A binder at this site on the nucleotidyl transferase AbiEii toxin (type IV toxin-antitoxin system, Terrabacteria group) has to cover exposed aromatic and aliphatic side chains while accommodating acidic and basic neighbours. The designs compared here are variants of an 89-residue helical minibinder. All structures and effects on binding are computed, and none is measured.

Target sequence: MNKFYVKTDSELRILITNAATKMKLSEEVVEKDYWISFLLDYIFNQNRWSNSFTFKGGTSLSKCFNLIKRFSEDIDLILDWRLFGYQDDEPYIQRSKSGQNKFNLEMNEKVTTFLKDEFVKVLNEDLKEFNLEFWIDPNDPNSVLCKYPLLFEPNYLFNKIKLEIGCLGKWTPAEHVKIKPLISQVYPDVFKEYSTIRTINPERTFWEKALILHSVCNKPEEN

Starting binder sequence: LEGLSEEELTEAAANVLDKIYDEPGVGEDELERVLSVAARSSATPREAIEFYFRAEDRFSQRLPPTERTQYASNVFLRLALRVYFRVFQ

The predicted pose of the binder on its target:
Amino acid sequence: MNKFYVKTDSELRILITNAATKMKLSEEVVEKDYWISFLLDYIFNQNRWSNSFTFKGGTSLSKCFNLIKRFSEDIDLILDWRLFGYQDDEPYIQRSKSGQNKFNLEMNEKVTTFLKDEFVKVLNEDLKEFNLEFWIDPNDPNSVLCKYPLLFEPNYLFNKIKLEIGCLGKWTPAEHVKIKPLISQVYPDVFKEYSTIRTINPERTFWEKALILHSVCNKPEEN
Amino acid sequence: LEGLSEEELTEAAANVLDKIYDEPGVGEDELERVLSVAARSSATPREAIEFYFRAEDRFSQRLPPTERTQYASNVFLRLALRVYFRVFQ
């Protein structure tokens, strides 16, 4: 059972309204954070592929590590390529530039096929009772869009949650981190349990940013 | 700079980044000094990296997401990387 389940929309609306007031946040932020937290608990503790996913990106930095203050709206995930039968080191085997590009495209095609043919169908089957709907973004085959019940009309946020899923980069080093939705700060007696999720750690995120900067500058950087 | 709290160092780093944003090429030595103090005051390399994320976020929160803001953030990252290797290598 999801650790953040709330029995009725009426109850959820009350919790969000009161928490938003006390925290001096908008209802749309508190609502979207609730469903992001609900989805993270599902993905890492209930989904049949939970051991193949690792959380990353801005939402991880803010929600798992409290390192950025801006509300981050998306769920970024790394899918373990071993799900598709690849060896642990297979993306790192020496290849020509064109051979590496071909490998990357073929691996990503396995990801997008998995998302379309298996993952989205399981999401809809497992989460239909919560009035969550999922489909592939027609403009990005690596993105799954989630329609959640909108109890509050969004003015500034996108009205869906985007799950961005790829095999870019290794899922380690990662760590297990405990999370709760924002509303739990106001209602600790309603949300007694935290969700444990696996996430890329801040050191890995920092080094990935450094590698991107080096690549963009087109210069050798001293390390 | 020594004796400043983590919050005071975070604000100092963000303020020097504002100077770099306003006039490229000015303030890099000052930023490196702030980052060095923060790194030497950190109990672990992880704590230094967490400081770097908080300081950059403090700076970028104040500004629109433009190429100029990205330039200053890239200077920060380059100097943070240099300091990190100096202190923890």
């Amino acid at each position: 059972m999801n650790k953040f389940y709330v029995k009725t929309d009426s109850e959820l609306r009350i919790l969000i309204t009161n928490a938003a007031t006390k925290m001096k946040l908008s209802e749309e932020v508190v609502e979207k954070d609730y469903w992001i937290s609900f989805l993270l608990d599902y993905i890492f503790n209930q989904n049949r592929w939970s051991n193949s996913f690792t959380f990353k990106g801005g939402t991880s930095l803010s929600k798992c590590f409290n390192l950025i203050k801006r509300f981050s709206e998306d769920i970024d995930l790394i899918l373990d390529w071993r799900l598709f039968g690849y060896q642990d080191d297979e993306p790192y085997i020496q290849r020509s530039k064109s051979g590496q590009n071909k490998f990357n495209l073929e691996m990503n095609e396995k990801v997008t096929t998995f998302l379309k043919d298996e993952f989205v169908k399981v999401l809809n089957e497992d989460l239909k009772e919560f009035n969550l709907e999922f489909w592939i973004d027609p403009n990005d085959p690596n993105s799954v869009l989630c329609k959640y019940p909108l109890l509050f009309e969004p003015n500034y946020l996108f009205n869906k949650i985007k799950l961005e899923i790829g095999c870019l980069g290794k899922w380690t080093p990662a760590e297990h981190v405990k999370i709760k939705p924002l509303i739990s700060q106001v209602y600790p007696d309603v949300f007694k349990e935290y969700s444990t999720i696996r996430t890329i750690n801040p050191e890995r995120t920092f080094w990935e940013k450094a590698l991107i900067l080096h690549s963009v500058c087109n210069k050798p950087e001293e390390n | 700079l020594e004796g400043l709290s983590e919050e005071e160092l975070t604000e100092a780093a963000a303020n020097v980044l504002d100077k770099i944003y306003d006039e490229p090429g000015v303030g890099e030595d000052e930023l490196e000094r702030v980052l060095s103090v923060a790194a030497r005051s950190s109990a672990t390399p992880r704590e230094a990296i967490e400081f770097y994320f908080r300081a950059e976020d403090r700076f970028s929160q104040r500004l629109p997401p433009t190429e100029r803001t990205q330039y200053a953030s890239n200077v920060f990252l380059r100097l943070a990387l240099r300091v990190y290797f100096r202190v923890f290598q």

The site comprises a target helix bearing Pro202, Glu203, Phe206, Trp207 and Lys209, a loop that includes Leu67 to Arg70, and nearby Leu61 and Glu175. The binder meets it with helices 3 and 4. Each mutant is made from, and compared with, the best design so far, called the parent.

## Mutant 1: F53E/Q61E

Due to F53E/Q61E, the predicted interaction is severely undermined. In the parent, Phe53 on helix 3 lies against target Leu61, Leu67, Pro202, Thr205, Phe206 and Lys209, while binder Gln61 only grazes the target loop. The mutant cannot be placed reliably on the target. A carboxylate in the largely nonpolar pocket is the likely cause, although the two mutations are not separated.

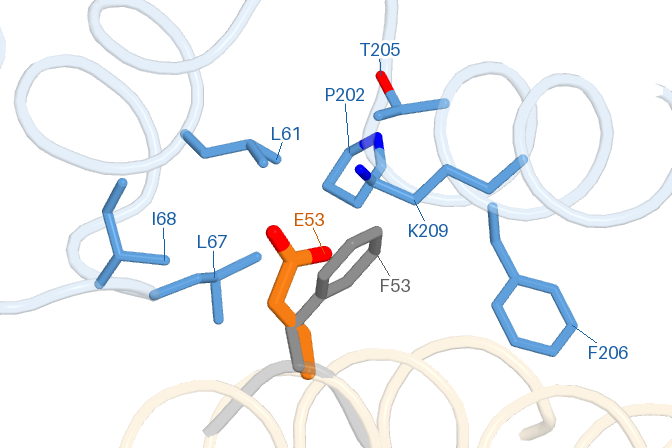
F53E overlaid on the parent's pose, with the old side chain gray, the new one orange, and target residues, including Leu61, Leu67 and Phe206, blue. Dashes in these pictures mark polar contacts in a single prediction; the text goes by what most predictions agree on, which may be fewer bonds.

## Mutant 2: R46V/F53L

By the calculations, R46V/F53L appears to compromise binding badly. The parent's Arg46, on helix 3, forms salt bridges with target Glu175 and Glu203. Valine cannot make these, and leucine at binder position 53 offers less surface than a phenyl ring. No dependable complex emerges, and either loss could be responsible.

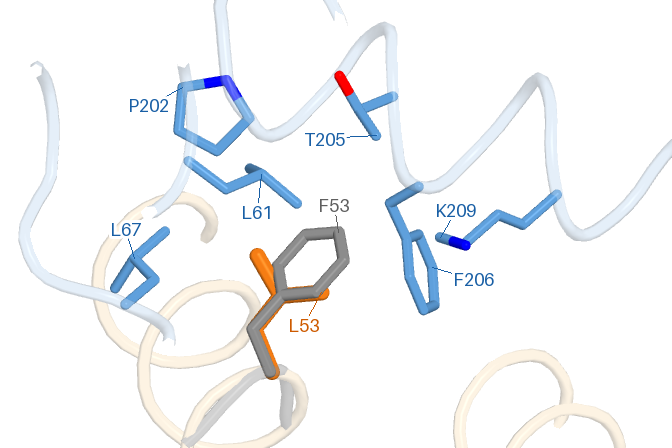
F53L superimposed on the parent's pose, near target Leu61, Leu67, Pro202 and Phe206.

## Mutant 3: F53Y/L63W/L81Y

For this binder, F53Y/L63W/L81Y is predicted to hinder binding. Tyr53 stays in the pocket and hydrogen-bonds to the backbone of target Phe206, but gives up Thr205 and Lys209. On helix 4, Tyr81 keeps leucine's contacts with target Trp207 and Ala210 but loses Phe206. Binder loop residue 63 makes no lasting contact in either form, so poorer packing by one or both tyrosines is the more plausible explanation.

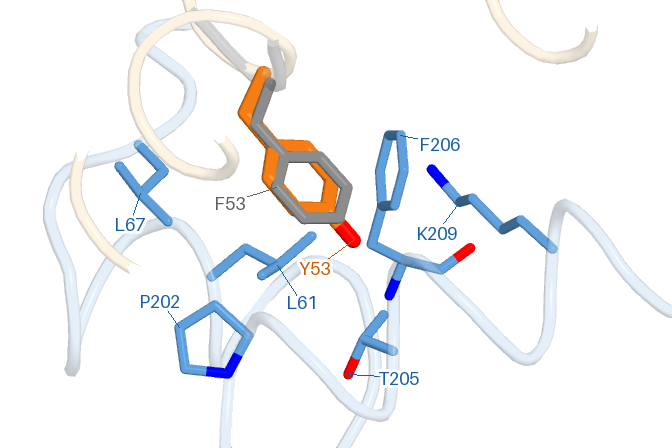
F53Y among target Leu61, Leu67, Thr205, Phe206 and Lys209.

## Mutant 4: I49M/F85W

In the I49M/F85W mutant, the modelled association is far weaker than in the parent. Ile49 on helix 3 originally rests on target Pro202, Glu203 and Phe206, and Phe85 on helix 4 on target Trp207. Both replacements are hydrophobic, yet the binding mode becomes uncertain, suggesting that shape matters at one or both positions.

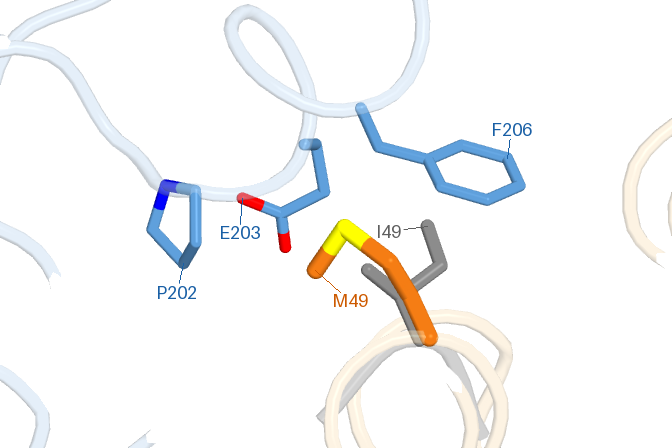
I49M beside target Pro202, Glu203 and Phe206.

## Mutant 5: D57Y

With D57Y, the binder is expected to hold the target far less avidly. The parent's Asp57, on helix 3, touches target Ile68 and hydrogen-bonds to the backbone of Lys69. The mutant has no well-defined position on the target, probably because a bulky, neutral ring cannot replace a compact carboxylate against this loop.

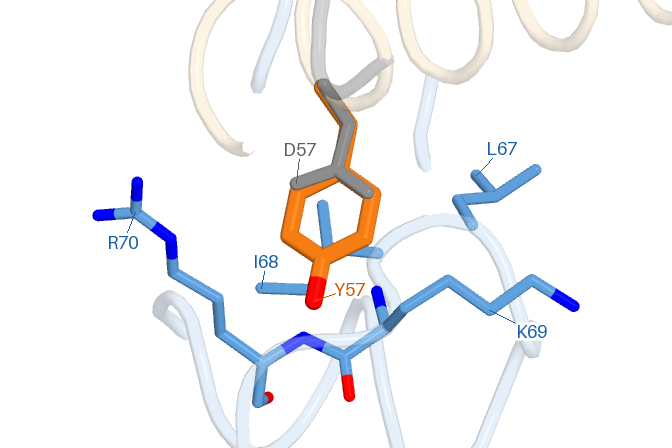
D57Y laid onto the parent's pose beside target Leu67, Ile68, Lys69 and Arg70.

## Mutant 6: Y84M

Due to Y84M, the computed interaction is reinforced, and this mutant becomes the parent. Tyr84 on helix 4 contacts only target Trp207, whereas methionine reaches Phe206 as well, perhaps because its flexible, nonpolar chain conforms better to the rings. Elsewhere, binder Leu63 gains a backbone hydrogen bond to target Arg70, and binder Tyr52 loses contact with target Phe206.

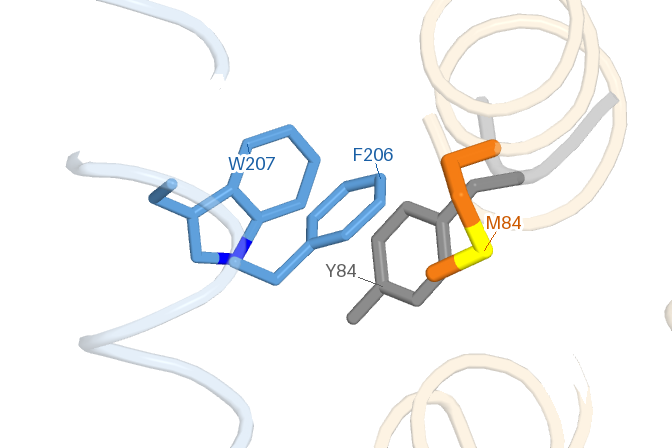
Y84M next to target Phe206 and Trp207.

## Mutant 7: F53V/R82Q

According to the modelling, F53V/R82Q appears to compromise binding heavily, and no credible complex is obtained. Arg82 on helix 4 has no persistent target contact in the parent, so suspicion falls on binder position 53. Valine is probably too short to span the pocket between target Leu67 and Phe206, though an indirect effect of R82Q remains possible.

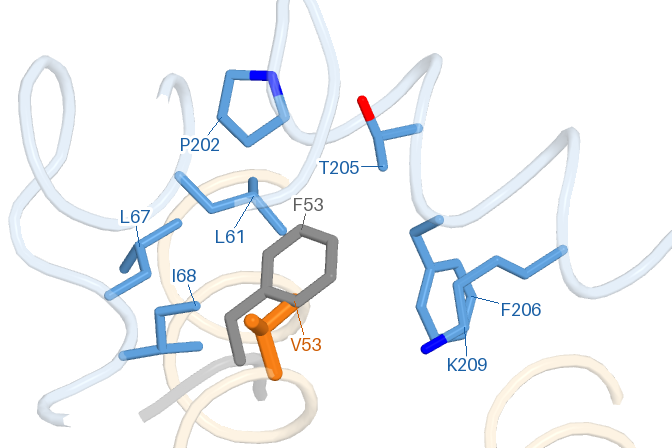
F53V with target Leu61, Leu67, Pro202 and Phe206.

## Mutant 8: P45Q/M84F

For this binder, P45Q/M84F helps predicted binding, and both mutations are carried forward. Gln45 on helix 3 reaches target Trp207, which proline does not engage, while Phe84 keeps target Phe206 and releases Trp207. Binder Ile49 and Tyr52 pick up target Pro202 and Phe206, respectively. Against this, binder Phe85 leaves Trp207, and binder Ser60 and Leu63 lose backbone hydrogen bonds to target Arg70. Better packing along the target helix may outweigh these losses, but neither mutation can be credited alone.

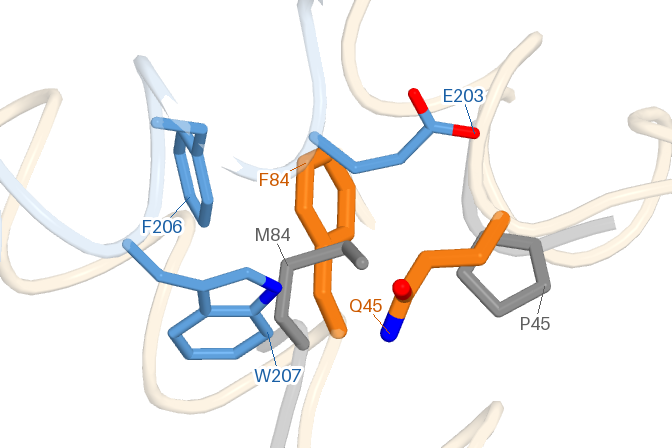
M84F and P45Q around target Glu203, Phe206 and Trp207.

## Mutant 9: I49W

In the I49W mutant, computed binding is much weaker than in the parent. Binder Ile49 fits against target Pro202, Glu203 and Phe206, whereas tryptophan yields no trustworthy arrangement of the two chains. The indole is presumably too large for the space between the helices.

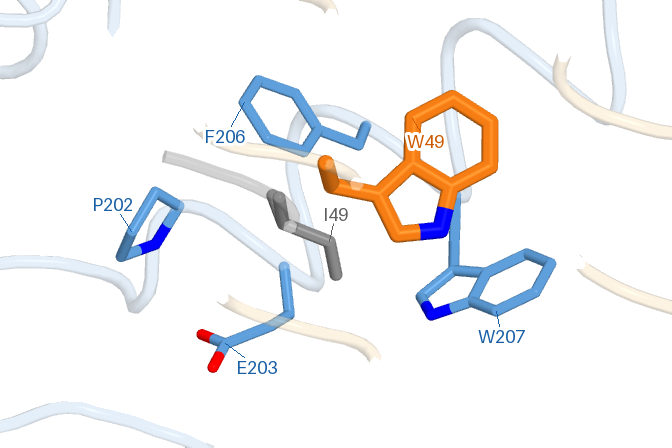
I49W facing target Pro202, Glu203, Phe206 and Trp207.

## Mutant 10: F84L

With F84L, the binder is predicted to bind less avidly. Leucine still touches target Phe206, but binder Ile49 loses target Pro202. The smaller side chain may cover Phe206 less fully and allow a shift that reaches helix 3.

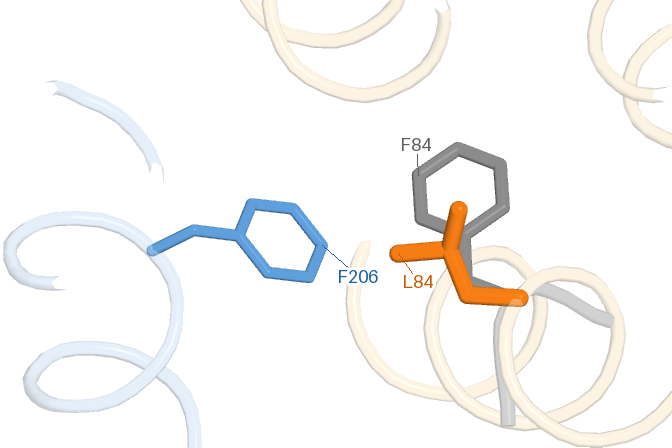
F84L against target Phe206.

## Mutant 11: Q61K

Due to Q61K, the modelled interaction is undermined. Glutamine and lysine at this helix 3 position both merely brush target Lys69 and Arg70, so the contacts do not explain the result. Repulsion between the added positive charge and these basic residues is a reasonable inference.

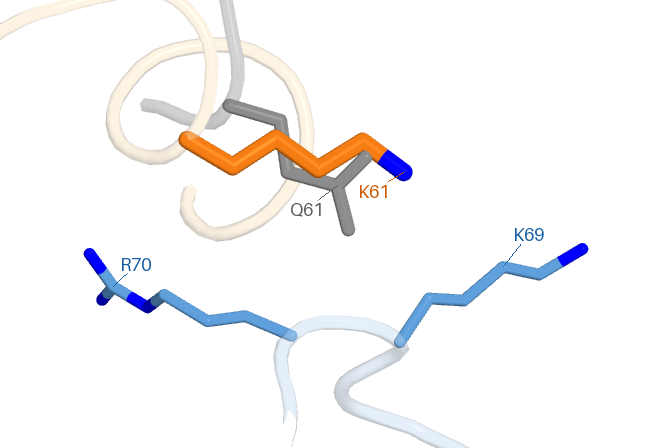
Q61K near target Lys69 and Arg70.

## Mutant 12: R54L/D57S/N74M

By the calculations, R54L/D57S/N74M appears to compromise binding severely. In the parent, Arg54 on helix 3 leans on target Leu67, Asp57 bonds to the target loop's backbone, and Asn74 on helix 4 meets target Leu213. The mutant's placement is unresolved. Removal of Asp57 is a likely contributor, given D57Y, but the other mutations may share the cost.

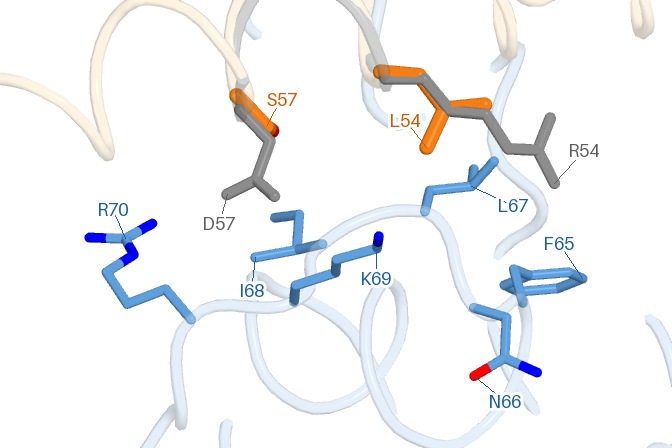
D57S and R54L overlaid on the parent's pose, alongside target Phe65 through Arg70.

## Mutant 13: D57N

For this binder, D57N is predicted to hinder binding greatly. Asparagine preserves both the contact with target Ile68 and the hydrogen bond to the Lys69 backbone, so the contacts offer no explanation. Because the side chains are nearly the same size, the result points to a need for negative charge near target Lys69 and Arg70. The tyrosine and serine replacements also lack that charge.

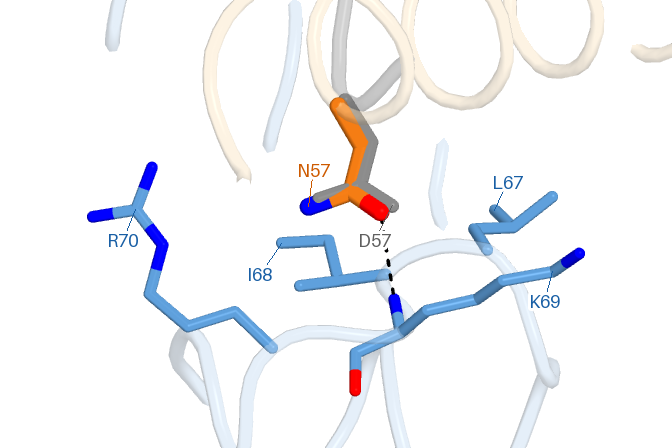
D57N beside target Leu67, Ile68, Lys69 and Arg70.

## Mutant 14: Q45P/Y52F/A80T

In the Q45P/Y52F/A80T mutant, the expected affinity is far lower than in the parent. Restoring proline at binder position 45 removes its contact with target Trp207. Phe52 on helix 3 and Thr80 on helix 4 touch target Phe206 as their predecessors do, but binder Phe84 moves from Phe206 to Trp207, where binder Phe85 joins it. The branched threonine may crowd Phe206, or the loss of Gln45 may disturb the packing; the effects cannot be separated.

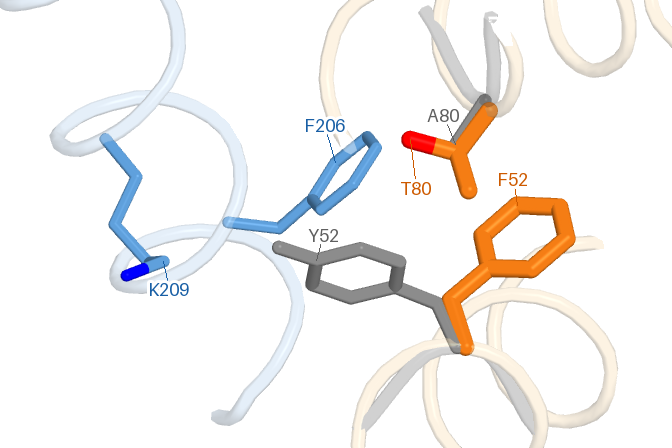
Y52F and A80T with target Phe206 and Lys209.

## Mutant 15: E6T/Y52W/S60G

With E6T/Y52W/S60G, the binder is predicted to bind more avidly, and it becomes the parent. Trp52 retains target Phe206 and extends to Lys209. Gly60 on helix 3 lightly touches target Arg70, where serine has no steady contact, and residue 6 on helix 1 stays out of the interface. Binder Glu56 and Asp57 gain salt bridges to Arg70, while binder Ile49 loses target Pro202. The larger ring may add packing and glycine may make room for the arginine, but neither is tested alone.

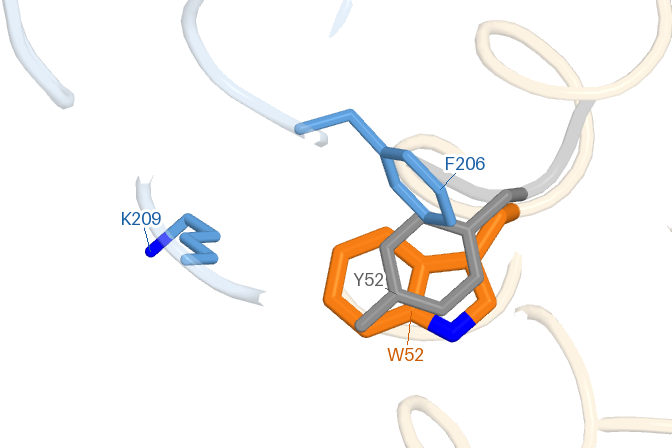
Y52W next to target Phe206 and Lys209.

## Mutant 16: F53L

Due to F53L, the computed interaction is sharply undermined. Of the target pocket that phenylalanine fills, leucine reaches only Lys209. Binder Trp52 loses that lysine, Glu56 loses its salt bridge to target Arg70, and Phe84 trades target Phe206 for Trp207. A new contact between binder Gln61 and target Lys69 does not compensate. Hydrophobicity alone therefore seems insufficient at position 53.

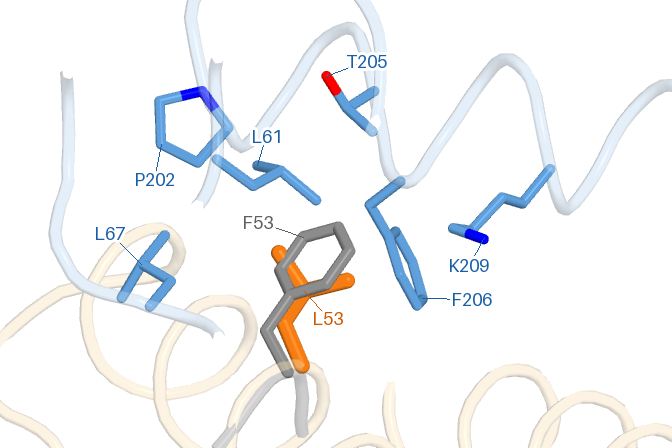
F53L amid target Leu61, Leu67, Pro202, Thr205, Phe206 and Lys209.

## The best design and what the target favours

Mutant 15 is the best design, with predicted binding far better than that of the starting binder, from which it differs by E6T/P45Q/Y52W/S60G/Y84F.

Final binder sequence: LEGLSTEELTEAAANVLDKIYDEPGVGEDELERVLSVAARSSATQREAIEFWFRAEDRFGQRLPPTERTQYASNVFLRLALRVFFRVFQ

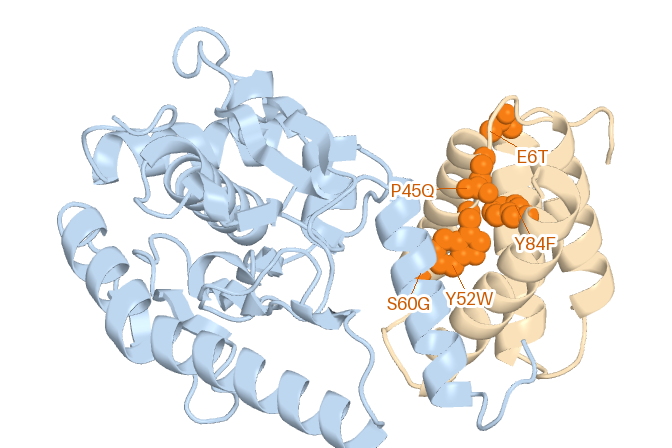
The final complex, with the target pale blue, the binder pale orange, and side chains that differ from the start as orange spheres.

The predictions favour a closely fitted nonpolar core around target Phe206. Binder position 53 is best served by phenylalanine, bridging the target helix and Leu61 and Leu67. Isoleucine suits position 49, and Leu77, Ala80 and Leu81 complete the packing from helix 4. At binder position 84, methionine outranks tyrosine and phenylalanine outranks leucine. Trp52 and Gly60 belong to the best design, as does Gln45, but their support comes only from combined mutations.

Around this core, the predictions favour complementary charge. Binder Asp57 has the clearest support, pairing a backbone hydrogen bond with negative charge at the basic target loop, where binder Glu56 joins it. Binder Arg46 matches target Glu175 and Glu203, although its contribution is not isolated. The changes to avoid are smaller or more polar side chains at binder position 53, extra bulk at 49, a neutral residue at 57, and positive charge at 61.